# A minibinder against an actinomycete PemK/MazF toxin

A tyrosine on a helix near the target's C-terminus marked the binding site, lying among aliphatic side chains with arginine-bearing loops and a short stretch of strand completing the surface. The target was a type II toxin-antitoxin system toxin of the PemK/MazF family, from Actinomycetes, and the binder was an 84-residue helical miniprotein. No experimental measurements were used; all structures and binding effects were computational predictions.

Target sequence: MRQIYKVPLDKVRPVLVLTRSGARRILKYVTVAPIVSTSSGRLSELKVGKSNGLGGDAYVSLDNVQTIEARLLDKPIGSLSEEQEKELARKITLAYDLEIFEDNS

Starting binder: SISEFLRLVREFVSEIPNPEIREQMKTFFETMFYLLLYVLALEEGGEVSEDDISEEDFSDETWEKALEILKKFQKRQIERLKSS

Predicted starting complex, target first:
């Protein structure tokens, strides 16, 4: 299950780590999606909340992913559910125009 | 194959002269690669954990489709870097 961390960006913000955590890989960088409290209404958002270690309803912004130094990840505050993992996969294809589903234009 | 995907990523990012940006883009593409495989596994109706994905889970046709998607995506992202 993908984990959520608080990281120091412009301020301390929650992010979802998209990069698979492999114990055998020492990564200098990881790709993360910021978590914001206000929905933009886009299909490329994943709803998260208290069950994921957050203070309330929030949204993973898959349109605004960034790659950060892995050393900024301290300790997880939560993780996605299995249902959210499946929803994440579908929404990431929409966010990055991955033509996986035929005739979906 | 997975090794062919990873080699393709490495070849595309090798055109990036800044080594720090190259490593960042490599991480990004590898992240998207594993997400792509997970979506394809779900589409084929398997109950698959992302950690348990293997090459035998996909037909040759699906691998060809996945390679084409990755090539288009990589090309688009590299052009963005060149124009910024």
């Amino acid at each position: 299950m993908r984990q959520i961390y608080k990281v120091p960006l412009d301020k301390v913000r929650p992010v979802l780590v998209l990069t698979r955590s492999g114990a055998r890989r020492i990564l200098k960088y990881v790709t993360v999606a910021p978590i914001v409290s206000t929905s933009s209404g886009r299909l490329s958002e994943l709803k998260v909340g208290k069950s994921n270690g957050l203070g309330g309803d929030a949204y993973v912004s898959l349109d605004n992913v960034q790659t950060i130094e892995a050393r900024l990840l301290d300790k997880p505050i939560g993780s996605l559910s299995e249902e959210q993992e499946k929803e994440l996969a579908r929404k990431i294809t929409l966010a990055y125009d991955l033509e996986i589903f035929e005739d979906n234009s | 194959s997975i090794s062919e995907f990873l080699r393709l990523v490495r070849e595309f990012v090798s055109e990036i002269p800044n080594p720090e940006i190259r490593e960042q883009m490599k991480t990004f593409f590898e992240t998207m690669f594993y997400l792509l495989l997970y979506v394809l596994a779900l589409e084929e109706g398997g109950e698959v954990s992302e950690d348990d994905i293997s090459e035998e889970d996909f037909s040759d046709e699906t691998w060809e489709k996945a390679l084409e998607i990755l090539k288009k995506f990589q090309k688009r992202q590299i052009e963005r870097l060149k124009s910024s």

Binder helix 2 ran from target Y29 past T19 to the helix bearing that tyrosine, Y96. The following binder loop met target R2 and R20, and helix 3 lay along the target's C-terminal segment. All mutations were in the binder, and each variant was compared with the baseline, the best design up to that point.

## Helix 2 and the target strands

What F28->Q produced was tighter predicted binding, and the variant became the baseline. The phenylalanine had only grazed target T31, V65, T67 and Y96. Glutamine packed against V65 and hydrogen-bonded to T67, suggesting that an amide suited this partly polar patch. The pose also shifted, loosening contacts with target I100 and F101, so the gain may not have been purely local.

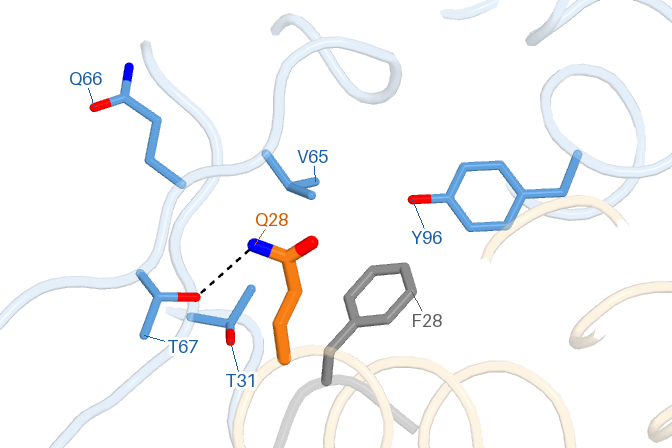
F28->Q beside target V65, T67 and Y96, with the old side chain gray, the new one orange and target residues blue. Throughout, dashed lines are the polar contacts of just the one model drawn; some don't hold up in repeat predictions, and the text doesn't count them.

The model suggested that T31->K with R76->M left affinity far lower, and both were discarded. Binder T31 had packed against target L18, T19 and T31 and hydrogen-bonded to T19, while R76 had bonded to the backbone of target D63. The variant could not be placed reliably on the target. Lysine may have been too long and charged for the threonine's niche, but the mutations were not separated.

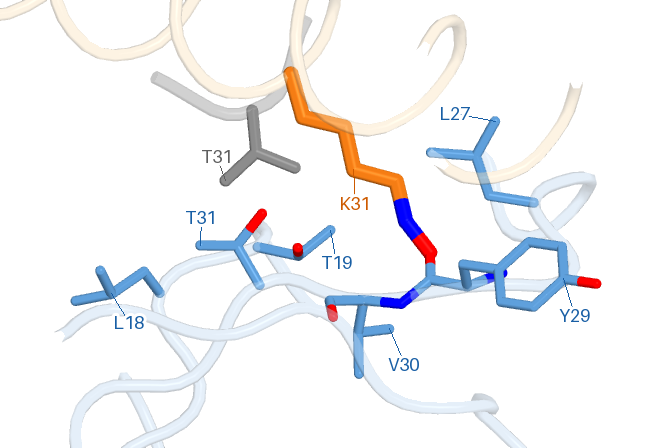
T31->K beside target L18, T19 and T31.

With Q24->M, T27->V and D51->E in place, the binder was predicted to outbind the baseline, and all were carried forward. Methionine kept the glutamine's contacts with target Y29 and T67. Valine, which replaces threonine's hydroxyl with a methyl, added target L27 to its contacts with Y29, V30 and T67. The longer E51 kept hydrogen bonds to target S21 and G22 and also reached R20. No single mutation could be credited.

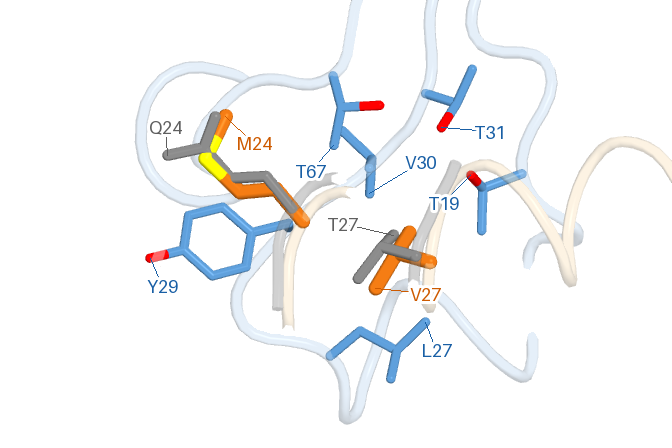
T27->V and Q24->M beside target L27, Y29, V30 and T67.

## The binder loop and the length of helix 2

As a result of E50->V and D52->N, predicted affinity decreased, and the baseline stood. E50 had formed a salt bridge with target R2 and packed against R20, whereas valine merely rested on R2. Position 52 had no stable contact in either form, making the lost charge pair the likelier cause.

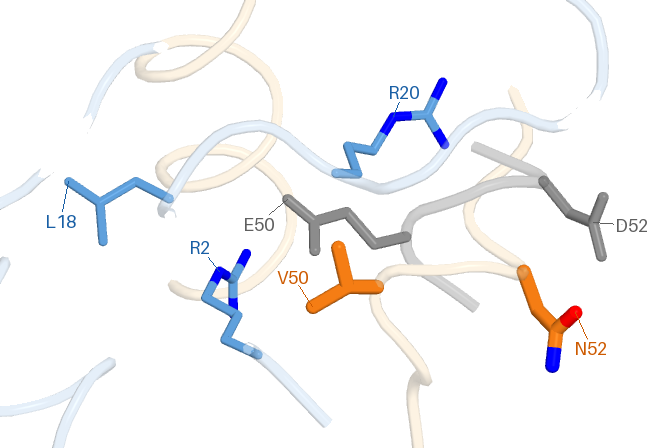
E50->V and D52->N, with target R2, L18 and R20.

The predicted affinity class for V27->E was unaltered, and valine was retained. Glutamate gave up packing on target L27 and T67 but hydrogen-bonded to target T19 and T31, while binder E51 lost several contacts. The polar gains may have offset these losses.

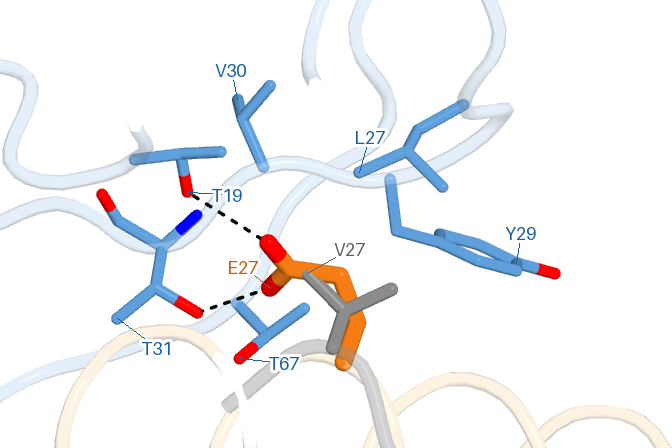
V27->E beside target T19, Y29, V30 and T31.

What V39->G and E47->N produced together was tighter modelled binding, and both entered the baseline. Valine had packed against target A89 and I92; glycine scarcely met that helix, and N47 only brushed target K86. However, binder M32 gained contact with target I92, and binder L35 with target R2 and L88. Removing bulk may have let the helices settle closer, although neither mutation was tested alone.

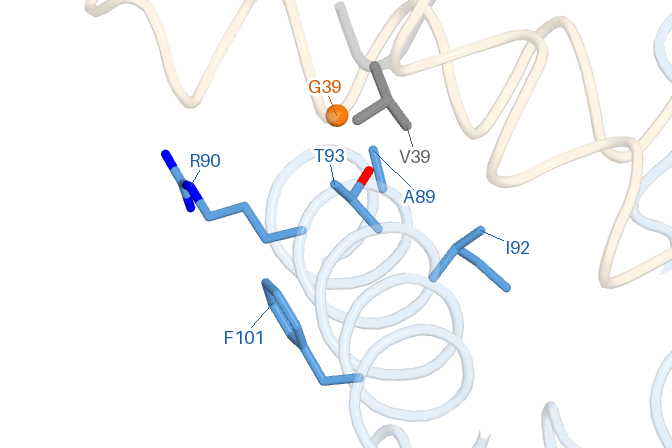
V39->G beside target A89, R90, I92 and T93.

The model suggested that Q28->H, T31->I and R76->K left affinity far below the baseline, and none was kept. No dependable pose emerged. Q28 had hydrogen-bonded to target T67, binder T31 to target T19, and R76 to the target D63 backbone while also pairing with E99. Isoleucine lacks threonine's hydroxyl, and lysine offers fewer hydrogen-bonding options than arginine. Positions 31 and 76 had also changed together in the earlier collapse, so their roles remained entangled.

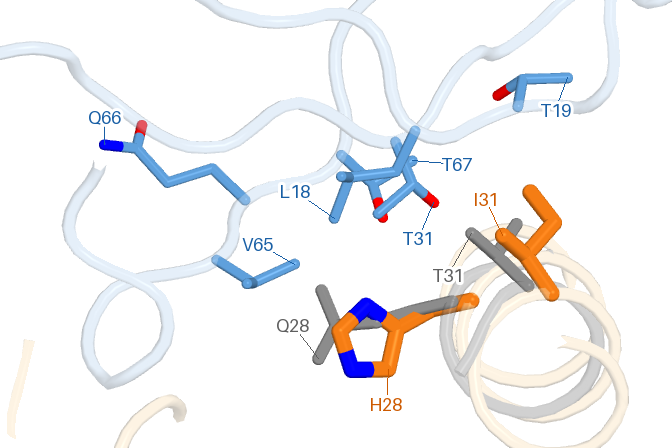
T31->I and Q28->H beside target L18, T19, V65 and T67.

With M32->K and R80->F in place, the binder was predicted to underperform the baseline by a wide margin, and both were rejected. Methionine had packed against target L18, I92 and Y96, of which lysine retained only Y96. Phenylalanine lost the arginine's hydrogen bonds to target D63 and N64. A charge in a hydrophobic patch, the lost polar anchor, or both could have been responsible.

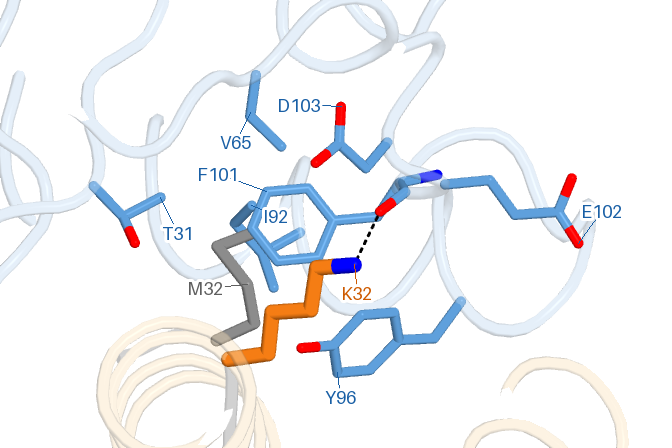
M32->K beside target V65, I92 and Y96.

## The target Y29 edge

Following the reversion M24->Q, predicted affinity held, and methionine stayed. Both side chains packed against target Y29 and T67. This suggested that position 24 had contributed little to the earlier joint gain.

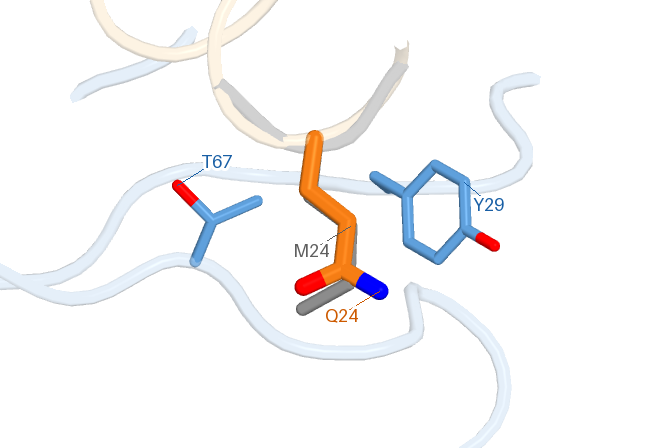
M24->Q beside target Y29 and T67.

The predicted affinity class for E23->D, V27->L and E50->D was compromised, leaving the baseline unchanged. The shorter D23 no longer reached target Y29, and leucine kept target Y29 and V30 but lost T67. E50, by now paired with target R2 and R20, kept only the R2 salt bridge as aspartate. Reduced reach of the acids was a plausible but unisolated cause.

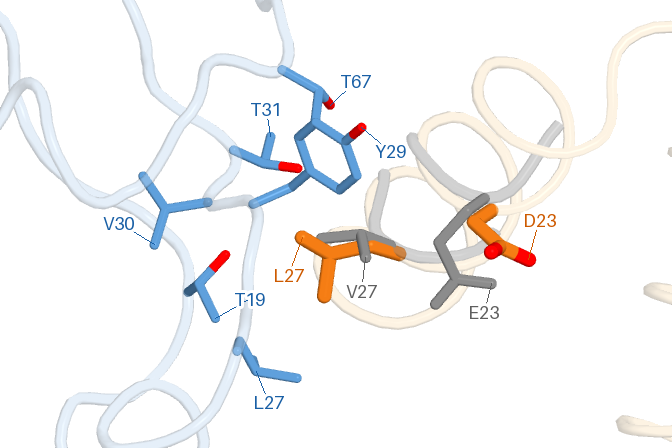
V27->L and E23->D beside target Y29, V30 and T67.

## The target Y96 helix and the interface rim

What L36->M produced was tighter predicted binding, and methionine joined the baseline. The backbone hydrogen bond to target T93 persisted, while side-chain packing moved from T93 to Y96. Binder L42 also gained target R90, and binder K72 gained target D97. The flexible, unbranched methionine probably fitted the aromatic ring better.

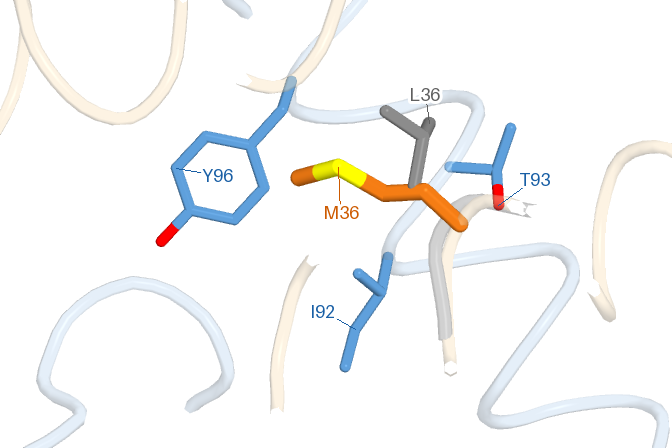
L36->M beside target I92, T93 and Y96.

The model suggested that S14->A with E20->K left affinity where it was, and neither was adopted. Position 14 stayed clear of the target. E20 had only skimmed target K28 and Y29, whereas lysine packed on Y29 and formed a salt bridge with target E69. Such peripheral pairs often gain little because water competes for them.

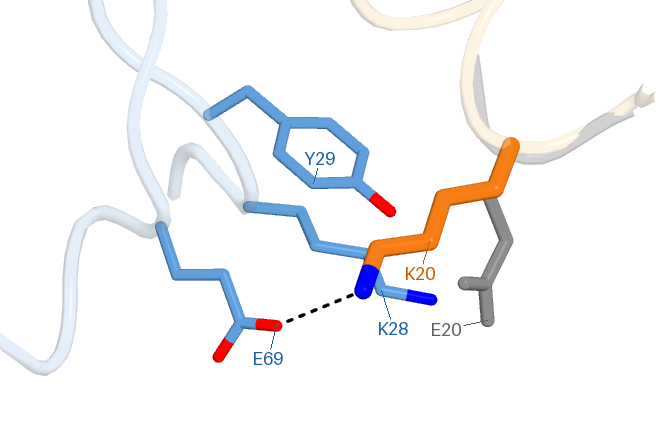
E20->K beside target K28, Y29 and E69.

With I69->L in place, the binder was predicted to match the baseline, which kept isoleucine. Leucine retained target D97 and exchanged Y96 for T93, while binder K65 lost its salt bridge to D97. Either aliphatic shape apparently served.

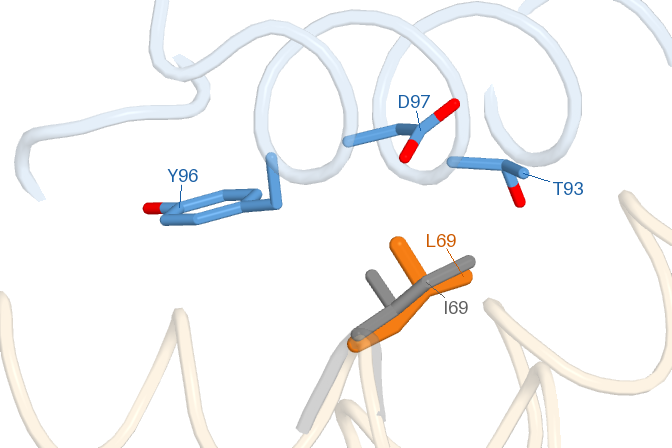
I69->L beside target T93, Y96 and D97.

## The arginine patch and helix 3

As a result of E50->V alone, predicted affinity decreased, and glutamate was kept. Valine preserved only a backbone hydrogen bond to target R20, losing the salt bridges to R2 and R20; binder N47 also lost its bond to target K86. Pairing with the arginines appeared to outweigh any repulsion from nearby target E85.

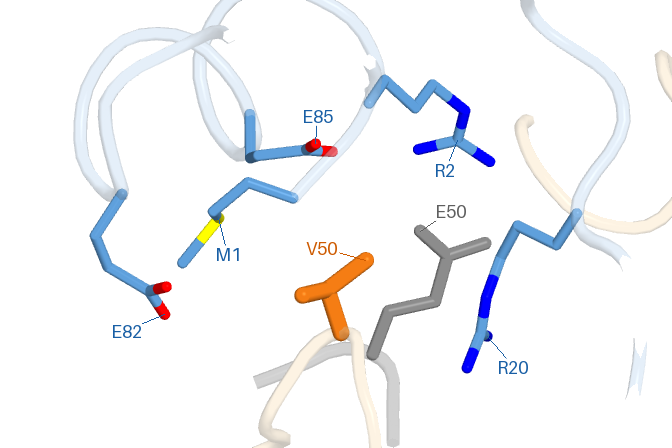
E50->V beside target R2, R20 and E85.

The predicted affinity class for L81->A was unaltered, and the mutation was not retained. Neither side chain made lasting contact with the target, consistent with a position outside the interface.

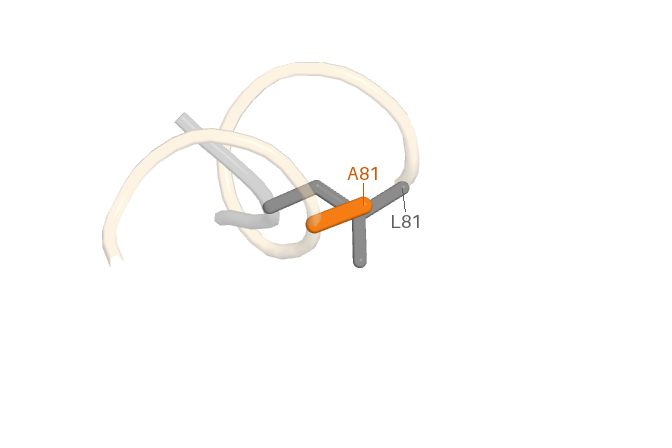
L81->A, with no target residue close enough to be drawn.

What V27->M produced was unaltered predicted binding, so valine again remained. Methionine extended the packing from target Y29 and V30 to T19, L27 and T67. The contacts did not explain why this brought no benefit.

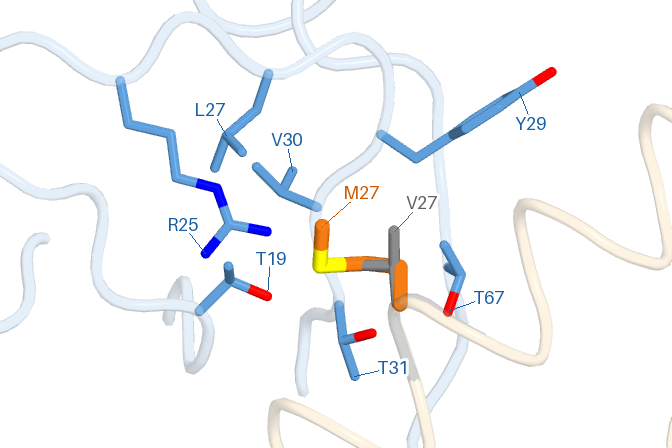
V27->M beside target T19, L27, Y29, V30 and T67.

The model suggested that E50->D, I69->A and R76->F left affinity lower than before, and all were discarded. Aspartate again lost the salt bridge to target R20. Alanine barely reached target Y96, where isoleucine had packed on Y96 and D97. Phenylalanine kept target F101 but gave up the arginine's packing on Y96 and its salt bridges to target D63 and D103. Any of these losses could have contributed.

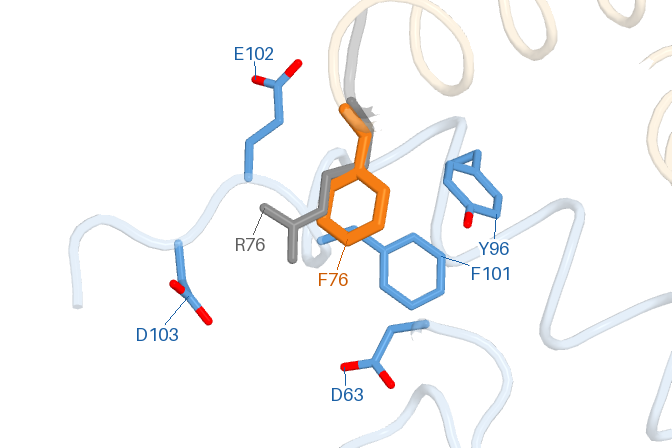
R76->F beside target D63, Y96, F101 and D103.

## The complex and the target's preferences

The best design carried Q24->M, T27->V, F28->Q, L36->M, V39->G, E47->N and D51->E. Its interface was modelled with confidence, and its predicted binding was far better than that of the starting binder.

Final binder: SISEFLRLVREFVSEIPNPEIREMMKVQFETMFYLMLYGLALEEGGNVSEEDISEEDFSDETWEKALEILKKFQKRQIERLKSS

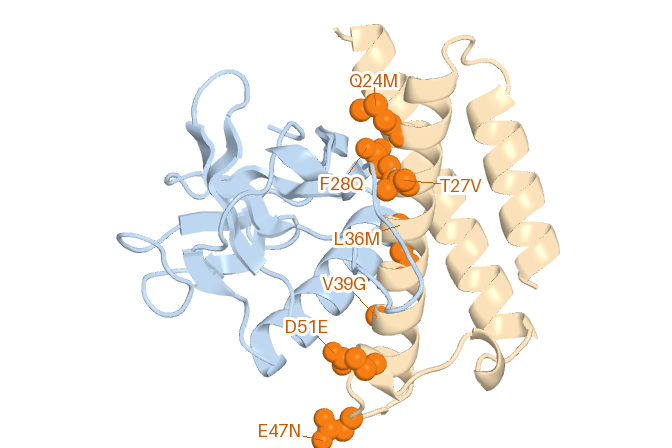
The final complex, with the target pale blue, the binder pale orange and side chains differing from the start as orange spheres.

The predictions favored a hydrophobic center on helix 2, with binder M32, L35 and M36 covering target L88, A89, I92 and Y96, supported by I69 and F73 from helix 3. Around it they favored polar anchors: glutamine at 28 for target T67 and glutamate at 50 for target R2 and R20. Single mutations supported the choices at 28, 36 and 50. Joint mutations pointed less firmly to threonine at 31 for target T19, arginines at 76 and 80 near target D63, and glycine at 39 together with asparagine at 47.

Binder positions 14, 20, 24, 27 and 81 tolerated substitution, and 69 accepted leucine. The predictions argued against removing the charge at 50 and, with less certainty, against shortening that acid, placing lysine at 32, enlarging 31 or replacing the helix 3 arginines.